# Mutating a nanobody interface against a bacterial thioesterase

The starting design was a 119-residue nanobody, modelled against a bacterial thioesterase with all three complementarity-determining regions (CDRs) and part of its framework in contact.

Target sequence: MPYPTYDDVLAAGAILPAYERRTVPPDFEDHNGHMNVAHYLTMASWGAQNALHDWGVPVDWVEREKLGTFSAEHHLRYFHEVHVGAEVSTRVRAVARSERGLLLHVLLLNDTERTIAYSMELLTVHVDLSARRTSAWPDDVAAGIDAAIAAHADVDWPLSGCLTVR

Starting binder: EVQLVESGGGLVKPGGSLRLSCAASGFTFSNYAMAWFRQAPGKEREFVSKINTSGRTKYADSVKGRFTISRDNAKNSLYLQMNSLRAEDTAVYYCARIEYGIFGNPLIWGQGTLVTVSS

Predicted complex (target, then binder):
């Protein structure tokens, strides 16, 4: 299965909308003249969290319910550098979940250059911040995540195989 | 210094309309998702609406069809159009910037603007 192109990702836009759009600001630049790699992670993670909100995670989950998510593992691929002033966006695919975990695939698009700049496979876990431990997804949140997984089921872009939901 | 300043609150009769504004400064406004929350007397602060950087919106069930969130990135401003107001909409309304956090998205809050819906 070949890796998707930028245009393949846009063609899936009805089910994989942009959850995050940004112009890369000057303070993201490193001394090599391009965006620091830490900001790729930040933007991809921001996109993943916006997708979770659309799928049913409350915006004030941490403050009101003391529930959240914790990033357990990442598998990262860097394809192209990104320059200050570039327009970027993210797409987030819900791949699979368990009682306590969720596997996401996040693509950072460079919309200015029309490339896929970065890929993040993210294993995230639901946490009870009061108890300071992992916990089962609340039923209504799990239902929203399951709906997203079902909606994305026909997207078959390759994954590394390095991460599994547990 | 990040600042969020709400305005446009006031007294309005049931069925009336108000438009709230939030002026943002000290950050690149277009790069952040923004939200409105509200807090009625004696109650916890509750979610009202969110708009992300791509323009996608989300609403609390209690306000769907009556409230419209929007943003104007050229003016660094967030808006909430509130129509068909009800007594239960009486609250202090807060503008919020959604931030990235390890365990979720923390919020940065404005000072609030009071909306009173009364006969």
């Amino acid at each position: 299965m070949p890796y998707p192109t930028y245009d393949d990702v846009l063609a899936a836009g009805a089910i994989l909308p942009a959850y995050e759009r940004r112009t890369v600001p000057p303070d993201f630049e490193d001394h090599n003249g391009h965006m620091n790699v830490a900001h790729y992670l930040t933007m991809a993670s921001w996109g993943a969290q916006n997708a979770l909100h659309d799928w049913g995670v409350p915006v004030d989950w941490v403050e009101r319910e003391k529930l959240g998510t914790f990033s357990a593992e990442h598998h990262l691929r860097y394809f192209h550098e990104v320059h200050v002033g570039a327009e970027v966006s993210t797409r987030v695919r819900a791949v699979a979940r368990s009682e306590r975990g969720l596997l996401l695939h996040v693509l950072l698009l460079n919309d200015t250059e029309r490339t896929i700049a970065y890929s993040m496979e993210l294993l995230t876990v639901h946490v009870d911040l009061s108890a300071r431990r992992t916990s089962a997804w609340p039923d209504d949140v799990a239902a929203g995540i399951d709906a997203a997984i079902a909606a994305h089921a026909d997207v078959d872009w390759p994954l590394s195989g390095c991460l599994t939901v547990r | 210094e990040v600042q969020l300043v709400e305005s446009g609150g006031g007294l309005v009769k049931p069925g009336g309309s108000l438009r709230l504004s939030c002026a943002a400064s000290g950050f690149t406004f277009s790069n952040y998702a923004m939200a409105w929350f509200r807090q009625a007397p004696g109650k916890e602060r509750e979610f009202v609406s969110k708009i992300n950087t791509s323009g996608r919106t989300k609403y609390a069930d209690s306000v769907k069809g009556r409230f419209t969130i929007s943003r104007d990135n050229a003016k660094n401003s967030l808006y909430l159009q509130m129509n068909s107001l009800r007594a239960e909409d009486t609250a202090v309304y807060y503008c919020a910037r959604i931030e990235y956090g390890i365990f979720g998205n923390p919020l940065i809050w404005g000072q609030g603007t009071l909306v009173t819906v009364s006969s």

Residues are numbered sequentially along each chain, not by an antibody scheme. CDR1 rested on target Arg22, while CDR2 ran along target Pro17 to Arg21 and reached the target's helical residues Asn50, His53 and Asp54. CDR3 spread across target Trp46, Gln49, Val59, Glu63, Phe70 and Leu129, and framework Phe37 and Phe47 covered target Val59.

All structures and effects on binding were computed rather than measured. Each mutant was built from, and compared with, the best design so far, called the baseline.

## 1. N31D+I102R

N31D+I102R was predicted to give a far better binder than the starting design. In CDR1, Asp31 stayed against target Arg22 and added a salt bridge that neutral asparagine could not form. In CDR3, Arg102 only grazed target Phe70, where isoleucine had packed. The new charge pair plausibly helped, although neither mutation was tested alone. This mutant became the baseline.

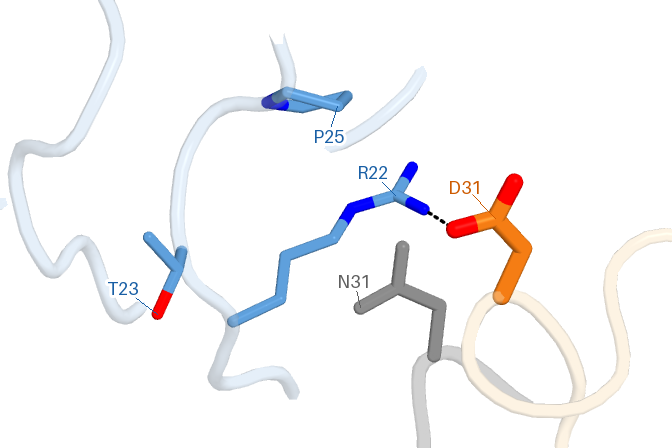
N31D beside target Arg22, Thr23 and Pro25, with the old side chain gray, the new one orange and target residues blue. In every panel, a dashed line is a polar contact in that particular model; the text follows the consensus of the predictions, so the two can differ.

## 2. A33E+Y100V+F103I

When A33E+Y100V+F103I was introduced, predicted binding weakened. Binder Glu33 hydrogen-bonded to target Asn50 but brought its negative charge near target Glu20, a likely repulsion. In CDR3, the smaller Val100 kept target Trp46 but lost Ser45 and Gln49, while Ile103 left target Phe70 and Leu129 for a patch including Leu52 and Trp61.

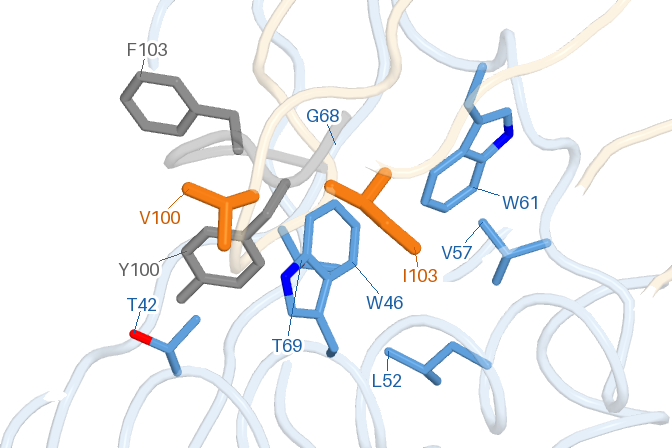
F103I and Y100V with target Trp46, Leu52, Val57, Trp61 and Thr69.

## 3. F103Y+L107A

In the model, F103Y+L107A appeared to leave the nanobody far worse at binding. Baseline Phe103 lay against target Phe70 and Leu129, and binder Leu107 against target Asp60 and Glu63. Adding a hydroxyl and trimming the leucine may have disturbed both CDR3 contacts, but the mutant could not be placed reliably.

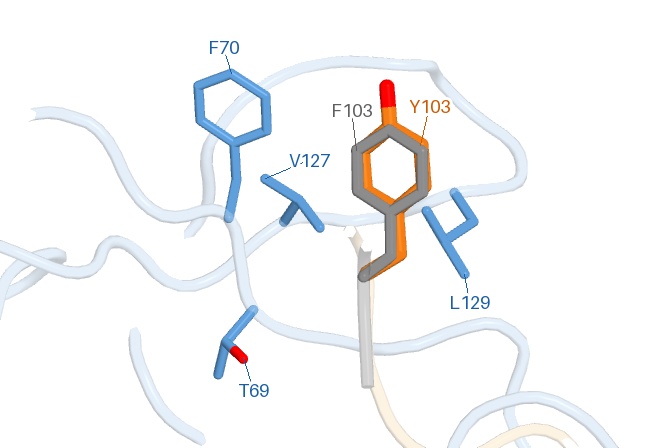
F103Y with target Thr69, Phe70, Val127 and Leu129.

## 4. D31N+K58R+N105R

The D31N+K58R+N105R mutant was expected to bind less strongly. Binder Asn31 replaced the salt bridge to target Arg22 with a hydrogen bond. In CDR2, Arg58 exchanged a bond to the target His53 backbone for packing, and in CDR3, Arg105 lost asparagine's bonds to target Gln49 and His53. Any of these polar losses could have contributed.

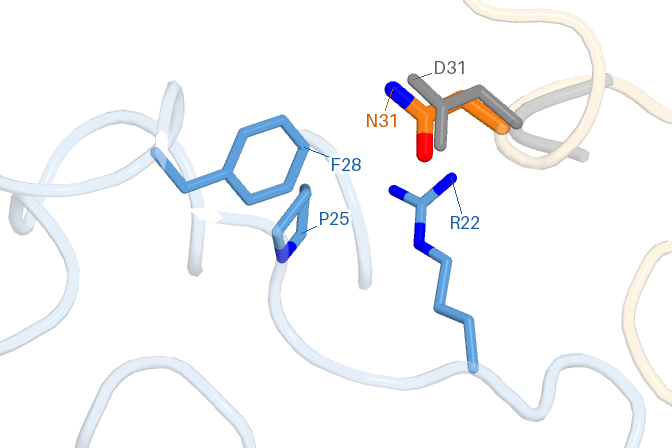
D31N with target Arg22, Pro25 and Phe28.

## 5. I98L+Y100F+F103R

For I98L+Y100F+F103R, computed binding strength fell sharply. The original CDR3 residues had covered target Val59, Trp46 and Phe70, respectively. No dependable binding geometry emerged, so the cost of putting charged arginine on a hydrophobic patch remained only a possible explanation.

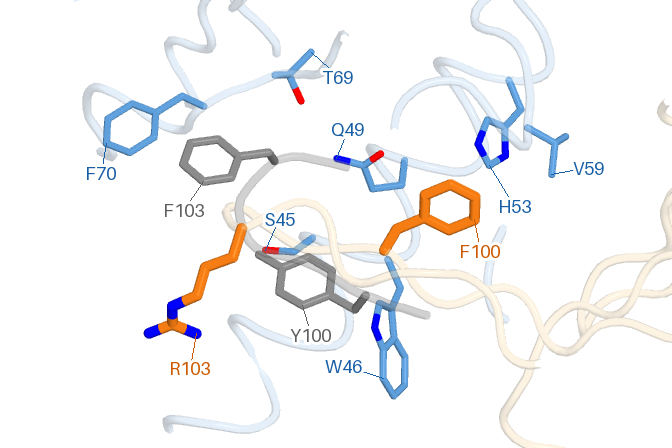
F103R and Y100F with target Trp46, Gln49, Val59 and Phe70.

## 6. K50Q+R56Q+Y100A

K50Q+R56Q+Y100A was predicted to give a far poorer binder, with no trustworthy pose. Baseline Lys50 had hydrogen-bonded to target Asn50 and His53, and binder Arg56 had paired with target Asp54. The glutamines removed both positive charges and alanine removed the ring lying on target Trp46, probably undermining contact along the helix.

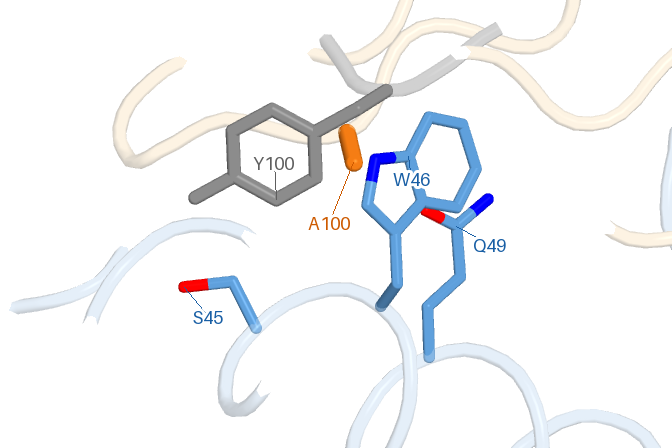
Y100A with target Ser45, Trp46 and Gln49.

## 7. S54Y+K58Y

With S54Y+K58Y introduced, modelled binding weakened greatly. In CDR2, Ser54 and Lys58 had hydrogen-bonded to the target backbone at Ala18 and His53, respectively. Tyrosine may have been too bulky for the serine's close approach, though the mutant's placement was uncertain.

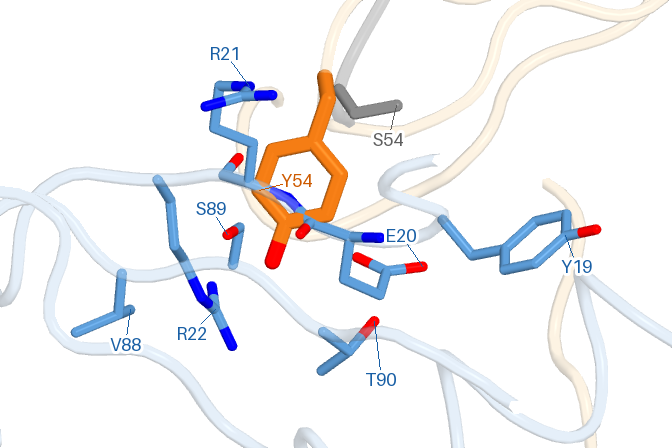
S54Y, overlaid on the baseline pose, with target Tyr19, Glu20, Arg21 and Arg22.

## 8. D31T+T53Y+G104N

In the model, D31T+T53Y+G104N appeared to make binding far worse. Binder Thr31 lacked the charge that had complemented target Arg22, and binder Tyr53 replaced a small residue bonded to target Glu20 and the Arg21 backbone. Losing Gly104 may also have restricted CDR3, but no reliable complex was available to check these ideas.

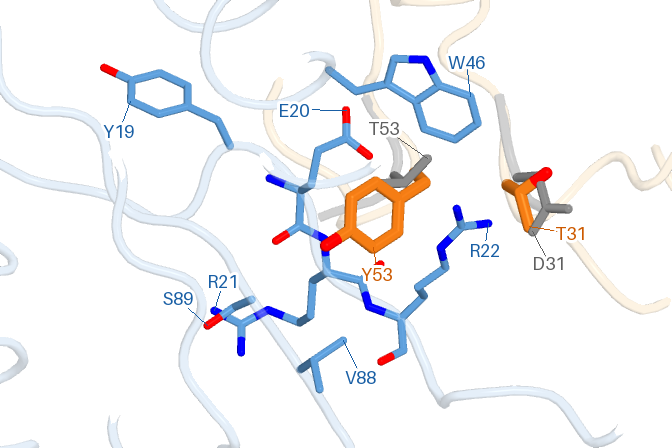
T53Y and D31T, overlaid on the baseline pose, with target Glu20, Arg21, Arg22 and Trp46.

## 9. A33S+N52T+P106E

The A33S+N52T+P106E mutant was expected to bind more strongly. In CDR1, where alanine had only brushed target Asn50, the Ser33 hydroxyl bonded to target Glu20. In CDR2, Thr52 preserved the bond to the target Tyr19 backbone, while Glu106 in CDR3 found no lasting partner. The serine offered the simplest explanation, although hydrogen bonds also shifted elsewhere. All three mutations entered the baseline.

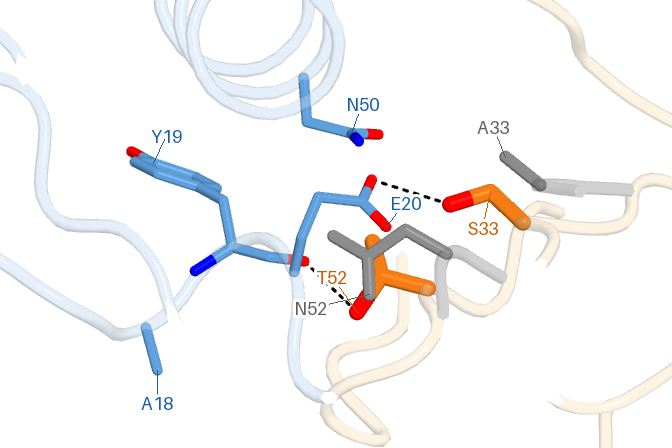
N52T and A33S with target Ala18, Tyr19, Glu20 and Asn50.

## 10. S33K+E99V

For S33K+E99V, predicted binding strength dropped steeply. Binder Lys33 bonded to target Asn50 instead of Glu20, and binder Thr53 also lost its bond to that glutamate. Position 99 in CDR3 made little contact before or after. Despite its complementary charge, lysine was perhaps too long to take serine's place.

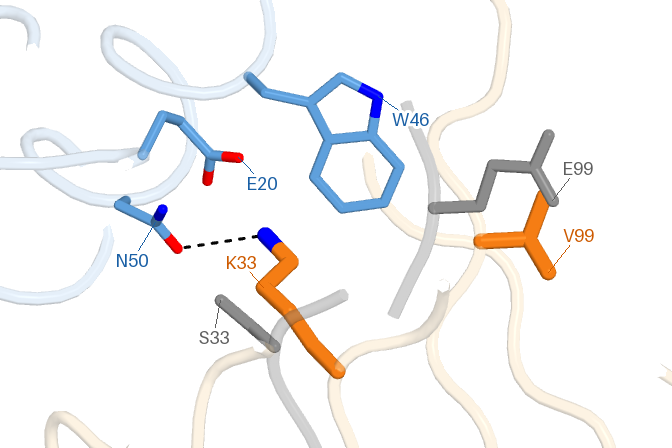
S33K and E99V with target Glu20, Trp46 and Asn50.

## 11. Y32F+R102N

Y32F+R102N was predicted to give a poorer binder than the baseline. In CDR1, Phe32 lost the tyrosine's packing against target Trp46, while binder Asn102, like arginine, hardly reached the target. Framework contacts with target His53 and Glu63 also lapsed, suggesting a change in how the nanobody sat.

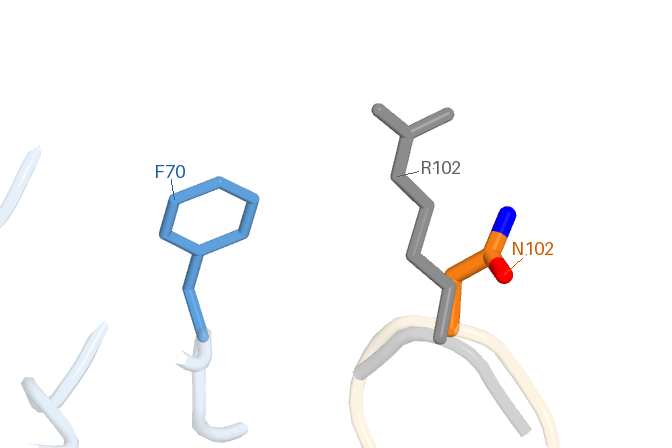
R102N with target Phe70.

## 12. Y100N+N105Y

When Y100N+N105Y was introduced, computed binding stayed about the same. Binder Asn100 remained against target Trp46 and hydrogen-bonded to Ser45. Binder Tyr105 gave up a bond to the target Val59 backbone, but spread over the neighbouring helix and bonded to target Gln49 and Asn50. These richer contacts brought no evident advantage, and the baseline was retained.

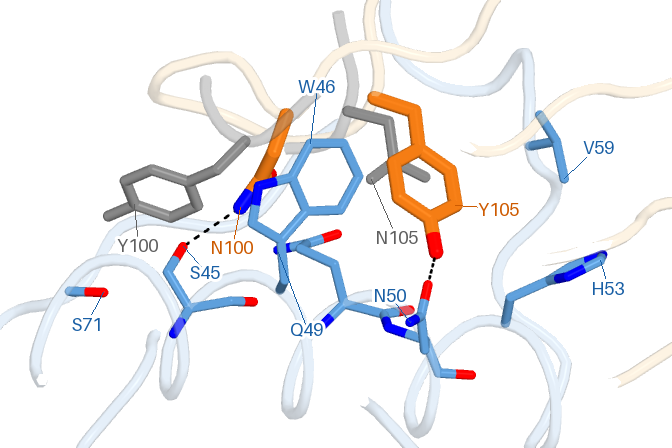
N105Y and Y100N with target Ser45, Trp46, Gln49, Asn50, His53 and Val59.

## 13. Y100W+R102L

In the model, Y100W+R102L appeared to leave the nanobody worse at binding. Binder Trp100 added target Gln49 to the tyrosine's contacts, and binder Leu102 settled on target Phe70, which arginine had only skimmed. The added packing did not explain the decline.

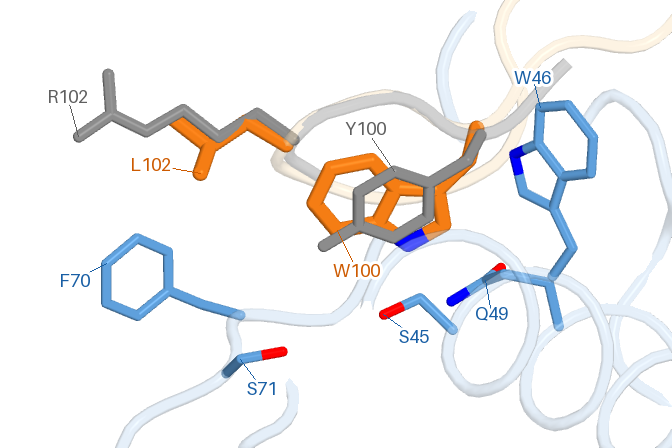
Y100W and R102L with target Ser45, Trp46, Gln49 and Phe70.

## 14. T52Y+R56W+F103N

The T52Y+R56W+F103N mutant was expected to bind about as strongly as the baseline. Binder Tyr52 traded its bond to target Tyr19 for packing and new bonds to the helix backbone. Binder Trp56 still covered target Pro17 and Tyr19, meeting Asp54 with a hydrogen bond instead of a salt bridge. Binder Asn103 lost target Phe70 but added a bond to the Thr69 backbone. Gains and losses may have cancelled, and the baseline stood.

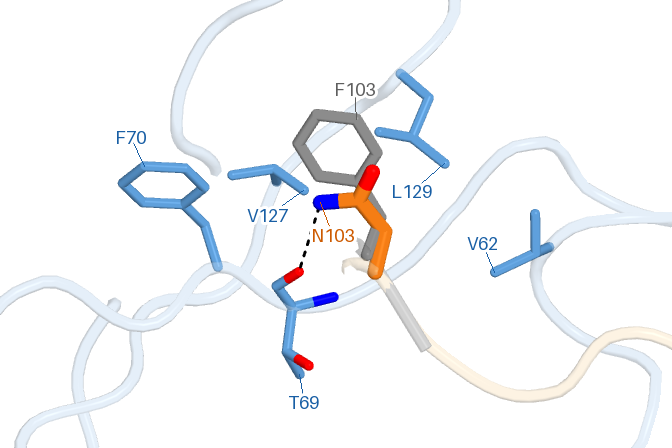
F103N with target Thr69, Phe70 and Leu129.

## 15. S54E+F103L

For S54E+F103L, modelled binding strength shrank greatly. Binder Glu54 lost serine's bonds to the backbone of target Ala18 and Tyr19, and neighbouring binder Thr53 lost its bond to target Glu20. Since binder Leu103 kept the phenylalanine's partners, disruption of CDR2 seemed the likelier cause.

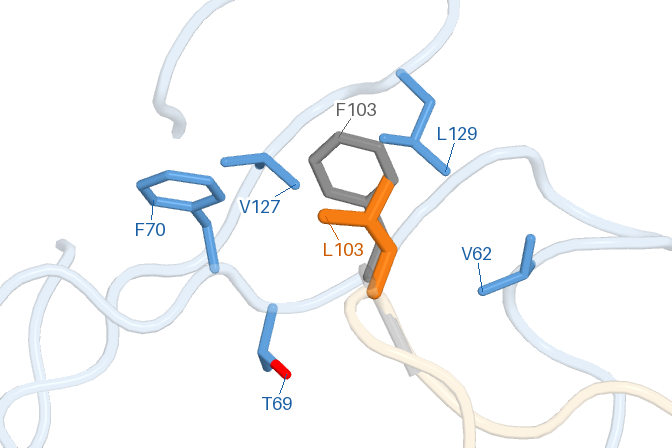
F103L with target Thr69, Phe70 and Leu129.

## 16. R102V+F103N

R102V+F103N was predicted to give a poorer binder. Binder Val102 gained contact with target Phe70 as binder Asn103 lost it. F103N had been tolerated in mutant 14, which pointed toward the loss of arginine, although the other mutations there might have masked a cost.

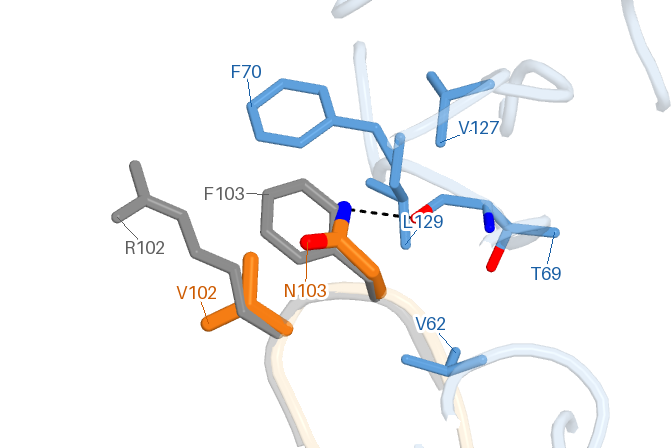
F103N and R102V with target Thr69, Phe70 and Leu129.

## 17. R102F+N105Y+E106L

With R102F+N105Y+E106L introduced, predicted binding weakened. In CDR3, Phe102 gained packing against target Phe70, Tyr105 against target Gln49, His53 and Val59, and Leu106 against target Val62. Losing the arginine, or the bond between binder Thr53 and target Glu20, may have outweighed these additions.

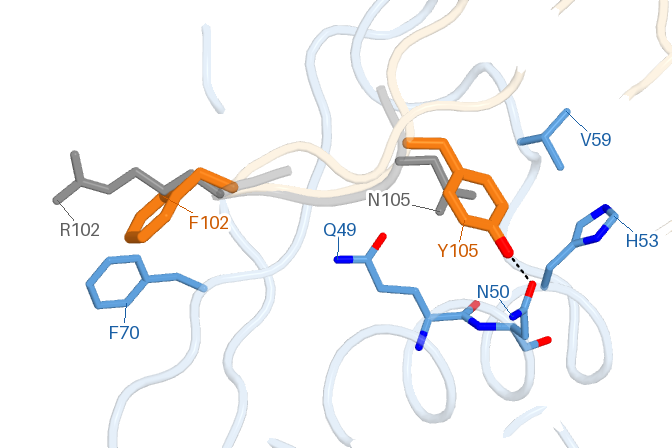
N105Y and R102F with target Gln49, Asn50, His53, Val59 and Phe70.

## 18. R56N+F103Y+N105L

In the model, R56N+F103Y+N105L appeared to make binding worse. Binder Asn56 bonded to the target Ala18 backbone but surrendered the salt bridge to target Asp54 and the packing on Pro17 and Tyr19, a plausible cost. Binder Tyr103 kept the phenylalanine's contacts, while binder Leu105 replaced a hydrogen bond to target Val59 with packing.

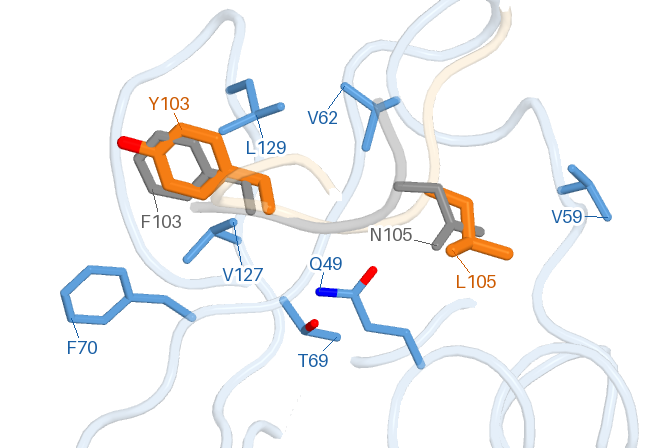
F103Y and N105L with target Gln49, Val59, Thr69, Phe70 and Leu129.

## What the target wants from a binder

The best design was mutant 9, carrying N31D+A33S+N52T+I102R+P106E relative to the start. It was predicted to bind far better than the starting design, with moderate confidence in its interface.

Final binder: EVQLVESGGGLVKPGGSLRLSCAASGFTFSDYSMAWFRQAPGKEREFVSKITTSGRTKYADSVKGRFTISRDNAKNSLYLQMNSLRAEDTAVYYCARIEYGRFGNELIWGQGTLVTVSS

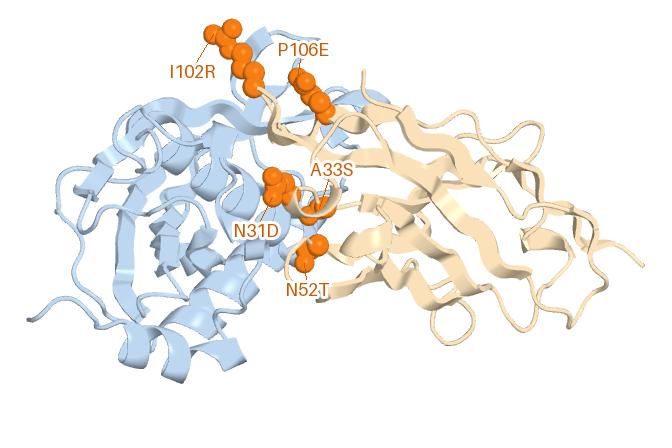
The final complex, with the target pale blue, the binder pale orange and side chains that differ from the start as orange spheres.

The predictions favored complementary charges, with binder Asp31 facing target Arg22 and binder Arg56 facing target Asp54, although tryptophan at 56 was tolerated in one combination. They also favored small hydroxyl side chains at binder positions 33, 53 and 54, hydrogen-bonded along target Ala18 to Arg21.

The target's helical surface was met by binder Tyr32 and Tyr100, which packed against it, and binder Lys50, which hydrogen-bonded to it. Hydrophobic binder residues Phe37, Ile98 and Leu107 surrounded target Val59, while binder Phe103 covered target Phe70 and Leu129. Arginine was favored at binder position 102, for reasons its sparse contacts did not reveal.

The predictions argued against long charged residues at binder position 33, large ones at 53 or 54, and hydrophobic replacements at 102, even when these added packing. Because every mutant combined several changes, each of these preferences remained an inference.